Mutating a minibinder against an anti-sigma factor antagonist

The binder covers a surface of helices and neighboring loops on an anti-sigma factor antagonist from Thermomonosporaceae, where charged, polar and nonpolar side chains lie close together. It is a 90-residue minibinder that meets this surface mainly through its second and third helices and the loop between them.

Target sequence: MTQMAASLEEAPQGRLRIHTEYAASCAVLHVHGEIDVLTADVLRERAASAAAPLARPRLVLDLDGVSFCDSSGLNALITVWKAARSRRGDMVVARPPEVCRRILARTGLDQHIGVSPTVAHALRRIASR

Starting binder sequence: GLSEKGIKVLEEMREIIKEFLEGKISPSQAAKKNAKAQKKYPVSGPEDAEQYLDLQLKFQRIFAIHGDEPTEEKKEGARELLKLVEEALA

Predicted complex (target, then binder):
Amino acid sequence: MTQMAASLEEAPQGRLRIHTEYAASCAVLHVHGEIDVLTADVLRERAASAAAPLARPRLVLDLDGVSFCDSSGLNALITVWKAARSRRGDMVVARPPEVCRRILARTGLDQHIGVSPTVAHALRRIASR
Amino acid sequence: GLSEKGIKVLEEMREIIKEFLEGKISPSQAAKKNAKAQKKYPVSGPEDAEQYLDLQLKFQRIFAIHGDEPTEEKKEGARELLKLVEEALA
Repeated sequence: MTQMAASLEEAPQGRLRIHTEYAASCAVLHVHGEIDVLTADVLRERAASAAAPLARPRLVLDLDGVSFCDSSGLNALITVWKAARSRRGDMVVARPPEVCRRILARTGLDQHIGVSPTVAHALRRIASR
Repeated sequence: GLSEKGIKVLEEMREIIKEFLEGKISPSQAAKKNAKAQKKYPVSGPEDAEQYLDLQLKFQRIFAIHGDEPTEEKKEGARELLKLVEEALA
């Protein structure tokens, strides 16, 4: 067991932190920090883990704590969304800050997924689908 | 301007778009190849100009968000994007 493997995992986690909770058969991921090429895999892995016990994964990604998101971050969001849809689930984004909203709008992803101003609104929205 | 890593990803993007237009790969295969290129040449933070980000977002709009059919709309968008990528690399 080497200290190097633990150090590599800490560096990406230090820049991105995710807290997962379950509400009404939905997984809510509270994302804090930066979503870029170095942290995007962490987001994908945590979303897959949160979705695994759900028959139809309904994911709410709360992005209020995101300070940076680029094209690699957007790619991760698309991957999580498509993975949920492939299992007859869905993904809704709650509270995207300006940095995320711009990217969602410039690509048109906001026309394909739900975007909500609060986590409570997102939970109601994803439950009605 | 473009960083060395940004230039290398755009060089791969240029070839990916050409492969799609030649009918050799699907939109999802193009998106996968581009994601691999970004991992190979990590561009993060403010190292690149807004131009790199704009080109990547245009790519994702064409290849990653919609269905996997190589529609005429996607081909037309891909031709326009190829021109922009070639201009950025010139």

Every structure here is predicted, and every outcome is inferred from those predictions rather than measured. Each candidate makes one mutation in the reference, the best design so far, which at first is the starting binder.

1. Binder Gly45, in the loop before helix 3, only grazes the target's Phe68. What does G45K do? Result: The modelled interaction gets much stronger, and this candidate becomes the reference. Lys45 forms a salt bridge with target Glu34 and lies against Phe68, while binder Ser44 loses contact with target Asp36. Lysine probably suits the spot because its hydrocarbon stem can cover the ring while its charged tip reaches the acid.

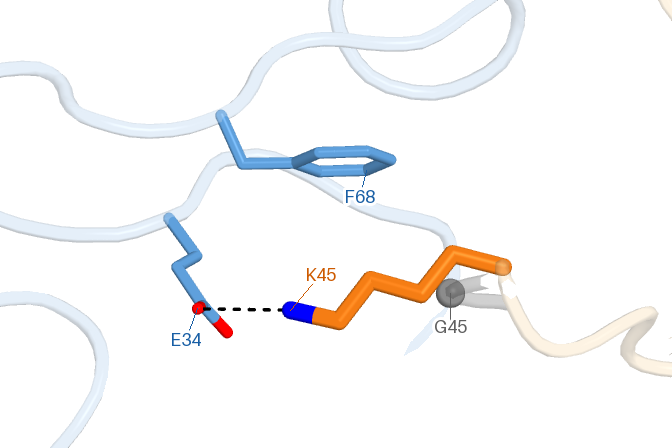
G45K near target Glu34 and Phe68, with the old side chain in gray, the new one in orange and target residues in blue. Here and below, any dashes link polar atoms that lie close in one sampled model; the text follows the consensus of the predictions, so the two can differ.

2. On helix 3, binder Arg61 rests against target Thr107. How does R61I, with its shorter, nonpolar side chain, compare? Result: It is far inferior by the score, so Arg61 stays. The prediction yields no reliable placement of the binder, leaving no new contacts to read. Arginine's reach or charge may be needed here.

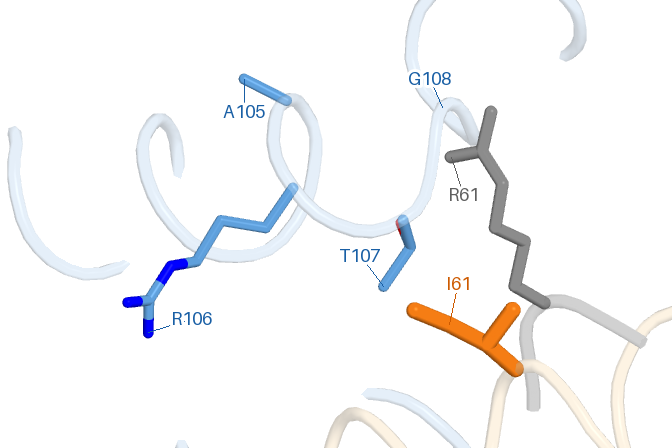
R61I beside target Ala105, Arg106, Thr107 and Gly108.

3. Just past helix 3, binder His66 touches target His112 and makes a backbone hydrogen bond to target Lys82. What follows from H66Q? Result: The score is essentially unchanged, and the reference stands. Gln66 only brushes Lys82, while binder Gln60 gains a contact with target Leu74. The histidine's contacts appear dispensable, or easily compensated.

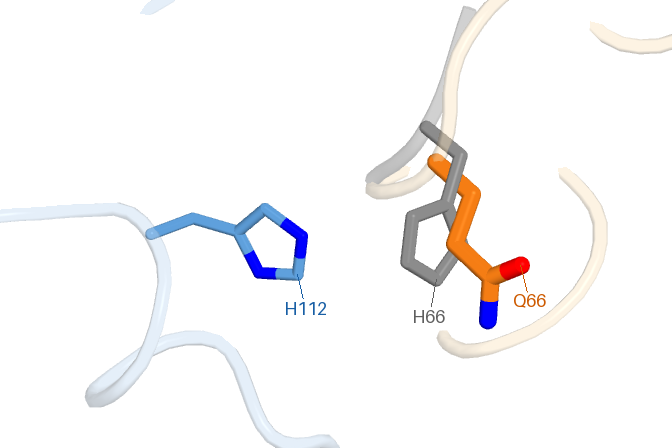
H66Q next to target His112.

4. Binder Lys39, on helix 2, forms a salt bridge with target Asp41 and sits near the like charge of target Arg44. How does K39R fare? Result: The calculation strongly disfavors it, and it is dropped. The binder has no dependable modelled position. Arginine keeps the positive charge, so its bulkier tip may be awkward near Arg44, though there are no contacts to confirm this.

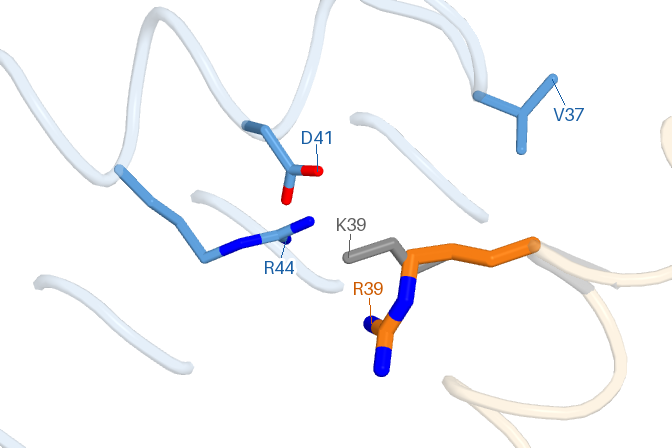
K39R, laid onto the reference's pose, with target Val37, Asp41 and Arg44.

5. Binder Gln60, on helix 3, touches target Ser71 and hydrogen-bonds to its backbone. What happens with Q60L? Result: The modelled interface improves greatly, and Leu60 joins Lys45 in the reference. Leucine gives up the hydrogen bond but nestles against target Ser71, Leu74 and Asn75. Covering this partly nonpolar stretch with a compact hydrophobic side chain seems to be worth more than the polar bond.

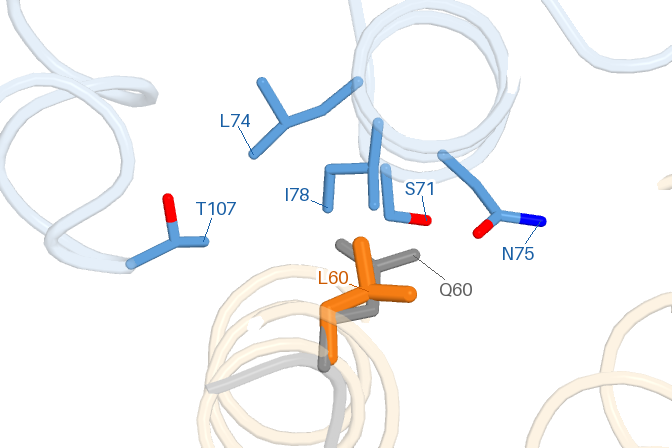
Q60L among target Ser71, Leu74, Asn75, Ile78 and Thr107.

6. Near the end of helix 3, binder Ala64 touches target Ile78 and makes a backbone hydrogen bond to target Lys82. What does the much larger side chain of A64Y change? Result: The candidate is about level with the reference and is not kept. Tyr64 retains the backbone bond, contacts target Asn75, Ile78, Thr79 and Lys82, and hydrogen-bonds to Thr79. The cost of immobilizing the side chain and displacing water may cancel what it adds.

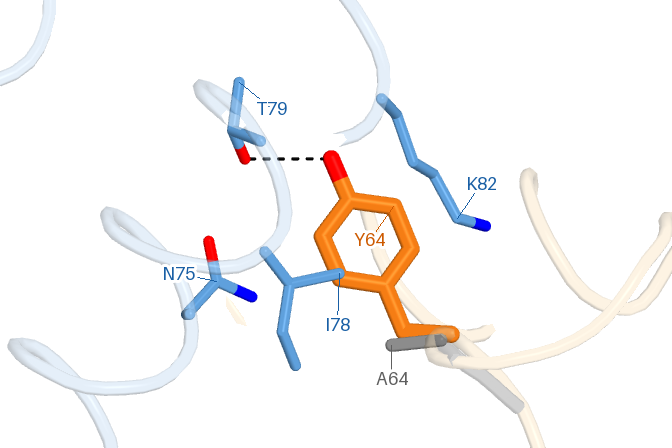
A64Y with target Asn75, Ile78, Thr79 and Lys82.

7. Binder Leu53, on helix 3, lies against target Asp70 and Ser71. What comes of introducing a negative charge with L53D? Result: The calculation has no real preference, so Leu53 remains. Asp53 touches both residues and hydrogen-bonds to the side chain and backbone of Ser71, but brings its charge close to Asp70. Among other shifts, binder Gln38 loses its hydrogen bond to Ser71, and binder Glu50 its salt bridge to target Arg106. Gains and losses plausibly balance.

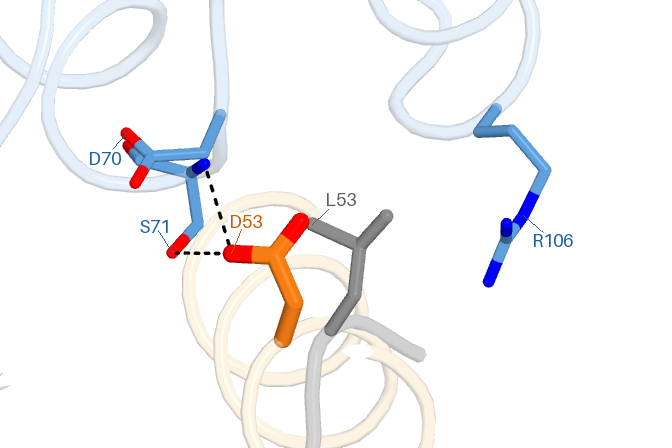
L53D near target Asp70, Ser71 and Arg106.

8. Binder Leu60 sits against target Ser71, Leu74 and Asn75. How does another hydrophobic residue perform in L60M? Result: The modelled interaction gets much weaker, and Leu60 is retained. Met60 reaches the same residues, but binder Ala64 loses contact with target Ile78. Since methionine and glutamine are both longer and more flexible than leucine, the preference here may depend on shape as well as hydrophobicity.

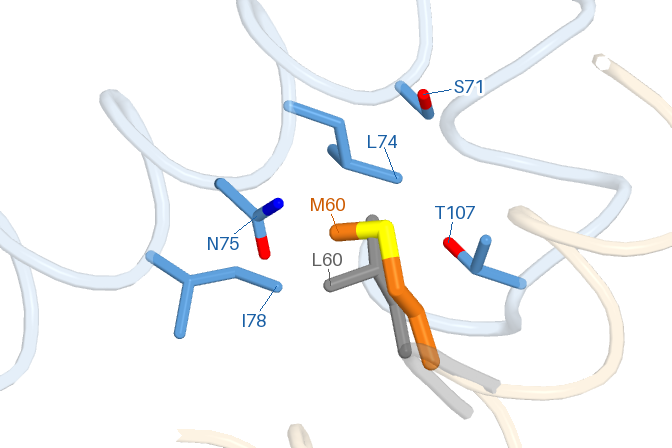
L60M among target Ser71, Leu74, Asn75, Ile78 and Thr107.

9. At the end of helix 3, binder Ile65 fits against target Ile78, Thr107, Leu109 and His112. What does an aromatic ring do there, in I65F? Result: The mutation is computed to be unfavorable and is left behind. Phe65 has the same partners, while binder Pro42, across the interface, loses its contact with target Val37. The larger ring may nudge the binder out of its seat.

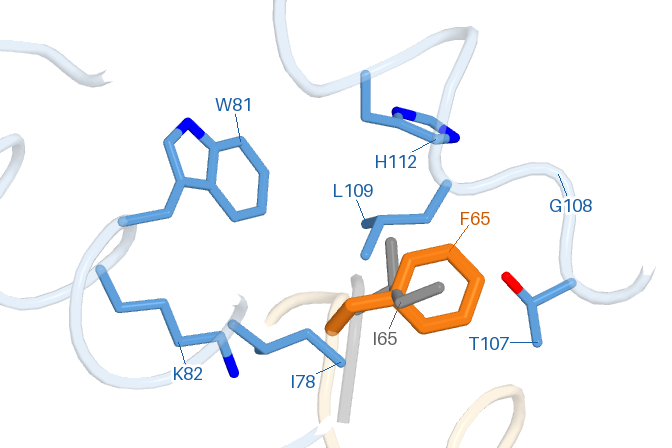
I65F with target residues including Ile78, Trp81, Thr107, Leu109 and His112.

10. Binder Arg61 leans on target Thr107. What is the effect of a small polar replacement, R61N? Result: The modelled interface deteriorates sharply, and the reference keeps its arginine. Asn61 hydrogen-bonds to the backbone of Thr107 in place of the earlier packing. With isoleucine also disfavored, the likely requirement is a long side chain, a positive charge or both.

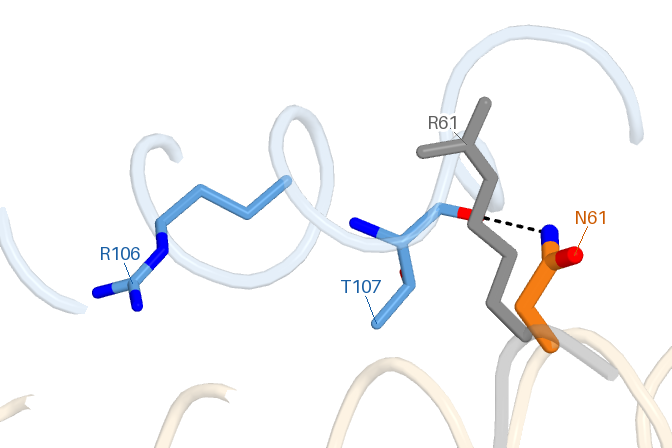
R61N beside target Arg106 and Thr107.

11. In the middle of helix 3, binder Leu57 contacts target Ser71, Ile103, Arg106 and Thr107. Where does L57Q rank? Result: It is far inferior by the score and is set aside. No trustworthy arrangement of the complex emerges. A polar amide is probably a poor substitute for leucine against Ile103 and the nonpolar parts of its neighbors, where it would have to shed water.

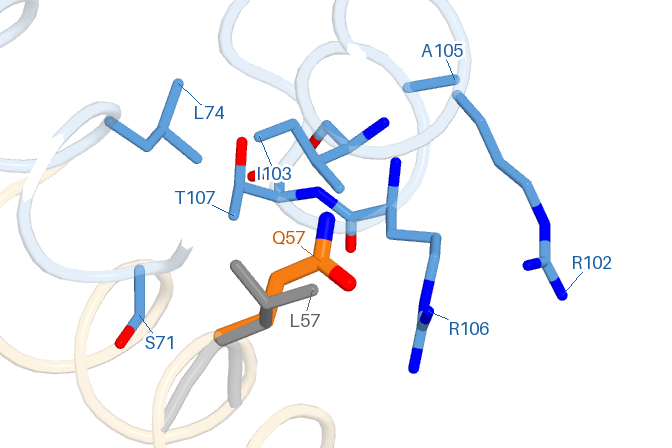
L57Q, laid onto the reference's pose, with target residues including Ser71, Ile103, Arg106 and Thr107.

12. Binder Ala64 offers only a methyl group to target Ile78, along with its backbone bond to target Lys82. What does more nonpolar bulk bring in A64L? Result: The modelled interaction is about as strong as before, and Ala64 stays. Leu64 keeps both contacts and adds target Asn75. As with tyrosine, the position seems to have room for a larger residue without rewarding it.

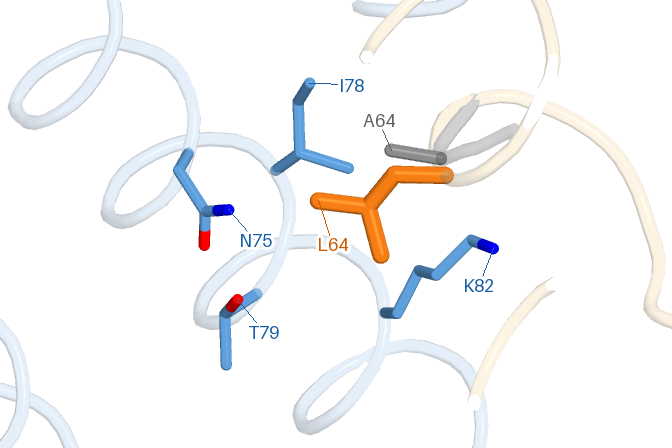
A64L with target Asn75, Ile78, Thr79 and Lys82.

13. Binder Pro42, in the loop after helix 2, touches target Val37. How does P42K affect the design? Result: The mutation is computed to be roughly neutral and is not carried forward. Lys42 lies against target Leu38 instead, and binder Lys39 is no longer close to target Arg44. One modest contact apparently replaces another, and proline's rigidity does not seem essential.

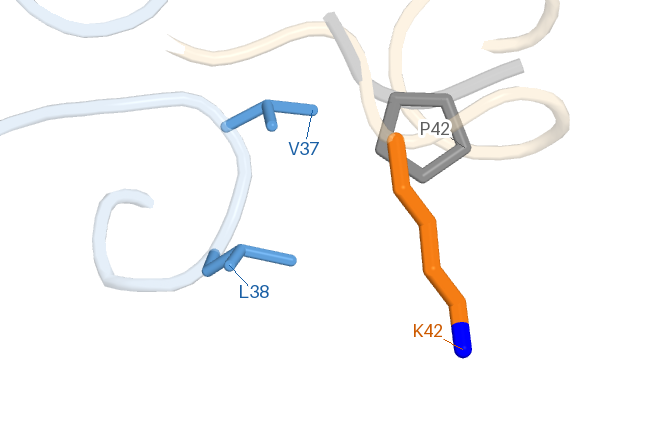
P42K next to target Val37 and Leu38.

14. Binder Lys45 pairs with target Glu34 and lies along target Phe68. What happens when K45W puts a large aromatic group there? Result: This candidate is heavily disfavored by the calculation, so Lys45 remains. Trp45 still meets Phe68, but the salt bridge is gone. Binder Pro42 also parts from target Val37, and binder Leu53 from target Asp70. Neither glycine nor tryptophan can pair a charge with Glu34, which likely accounts for much of lysine's advantage.

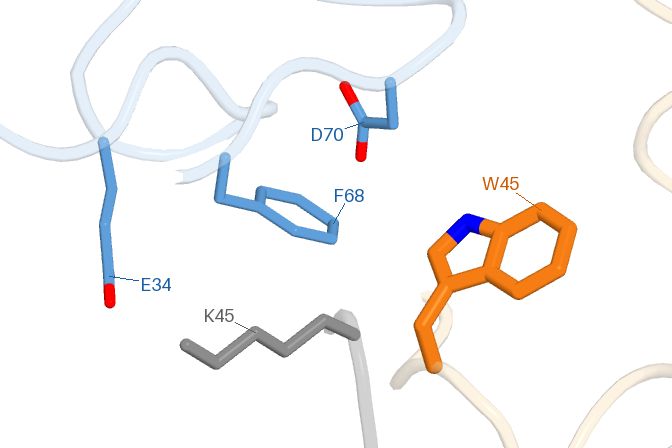
K45W near target Glu34, Phe68 and Asp70.

15. Binder Asp48, in the loop before helix 3, makes no consistent contact with the target. What does D48L do? Result: The candidate is superior by the score and becomes the reference, adding Leu48 to Lys45 and Leu60. Leu48 settles against target Phe68 and Asp70, although binder Gln38 loses its hydrogen bond to target Ser71. The gain may come from covering the aromatic ring, from removing a negative charge near Asp70, or from both.

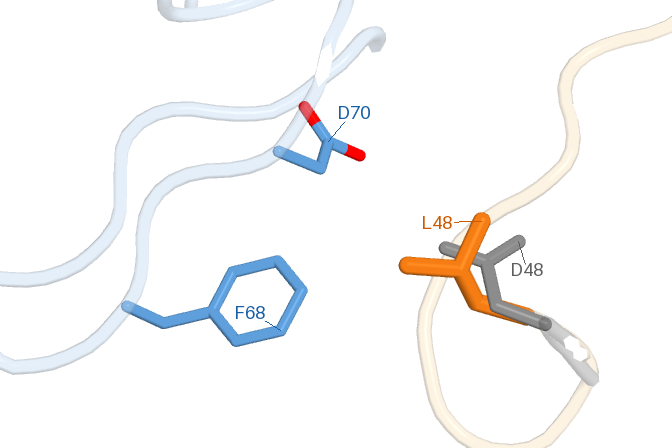
D48L beside target Phe68 and Asp70.

16. Binder Leu57 is surrounded by target Ser71, Ile103, Arg106 and Thr107. How does the site respond to L57Y? Result: The modelled interaction gets weaker, and Leu57 is kept. Tyr57 holds those contacts and extends to target Asp70 and Leu74. However, binder Leu53 loses target Asp70 and Ser71, and binder Pro42 loses target Leu38. The ring probably crowds its neighbors, suggesting that size matters here as well as polarity.

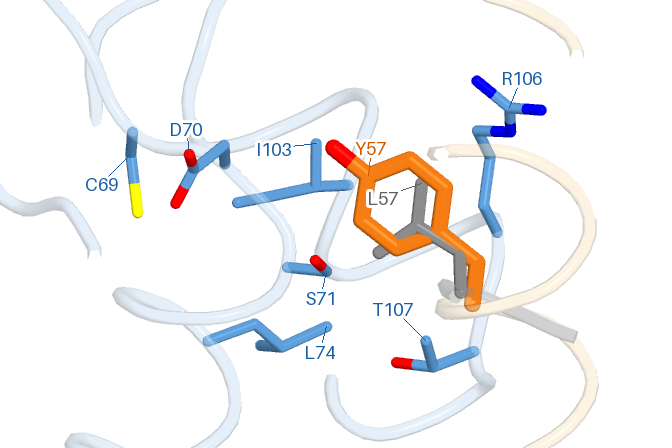
L57Y with target residues including Asp70, Ser71, Leu74, Ile103, Arg106 and Thr107.

17. Binder Lys39 still pairs with target Asp41, close to target Arg44. What follows when K39V removes its charge? Result: The score hardly moves, and the reference is unchanged. Val39 only skims target Val37, and binder Pro42 loses contact with target Leu38. Relief from repulsion by Arg44 may offset the lost salt bridge. That bridge is apparently optional, so its loss alone is unlikely to explain the earlier K39R outcome.

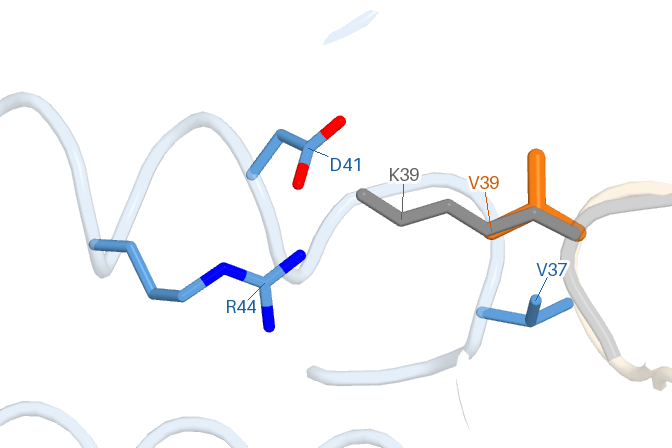
K39V near target Val37, Asp41 and Arg44.

18. Binder Ile65 occupies the patch formed by target Ile78, Thr107, Leu109 and His112. How does the polar mutation I65Q compare? Result: The modelled interface deteriorates severely, and Ile65 stays. The binder cannot be placed with any certainty. An amide likely matches Ile78 and Leu109 poorly, and together with the phenylalanine result this points to a medium-sized aliphatic side chain.

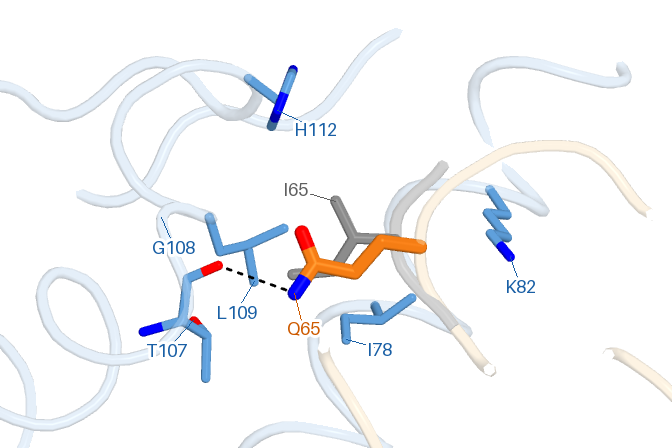
I65Q with target residues including Ile78, Thr107, Leu109 and His112.

The best design overall is candidate 15, which carries G45K, D48L and Q60L. It is far superior to the starting binder by the score, and its interface is predicted with confidence.

Final binder sequence: GLSEKGIKVLEEMREIIKEFLEGKISPSQAAKKNAKAQKKYPVSKPELAEQYLDLQLKFLRIFAIHGDEPTEEKKEGARELLKLVEEALA

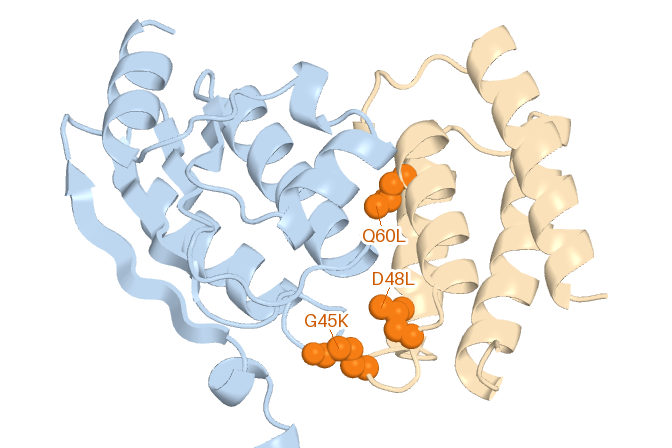
The whole final complex, with the target in pale blue, the binder in pale orange and the side chains that differ from the start as orange spheres.

Against this target, the predictions favor a row of branched, medium-sized nonpolar side chains on binder helix 3. Leu57 lies by target Ile103 and Thr107, Leu60 by target Leu74 and Asn75, and Ile65 by target Ile78 and Leu109. Beside them, binder Arg61, which touches Thr107 and in the final design hydrogen-bonds to the backbone of target Arg106, is strongly preferred to either shorter replacement. In the preceding binder loop, the predictions favor Lys45, which pairs with target Glu34, and Leu48, which joins it against target Phe68.

Binder positions 42, 53, 64 and 66 accept the replacements tried with little computed change, and position 39 tolerates valine. The calculation argues against glutamine at binder position 57, 60 or 65, the aromatic residues tried at 45, 57 and 65, methionine at 60 and arginine at 39. Touching more of the target does not by itself improve the modelled interface, which appears to depend more on side chains whose shape and charge fit their own patch.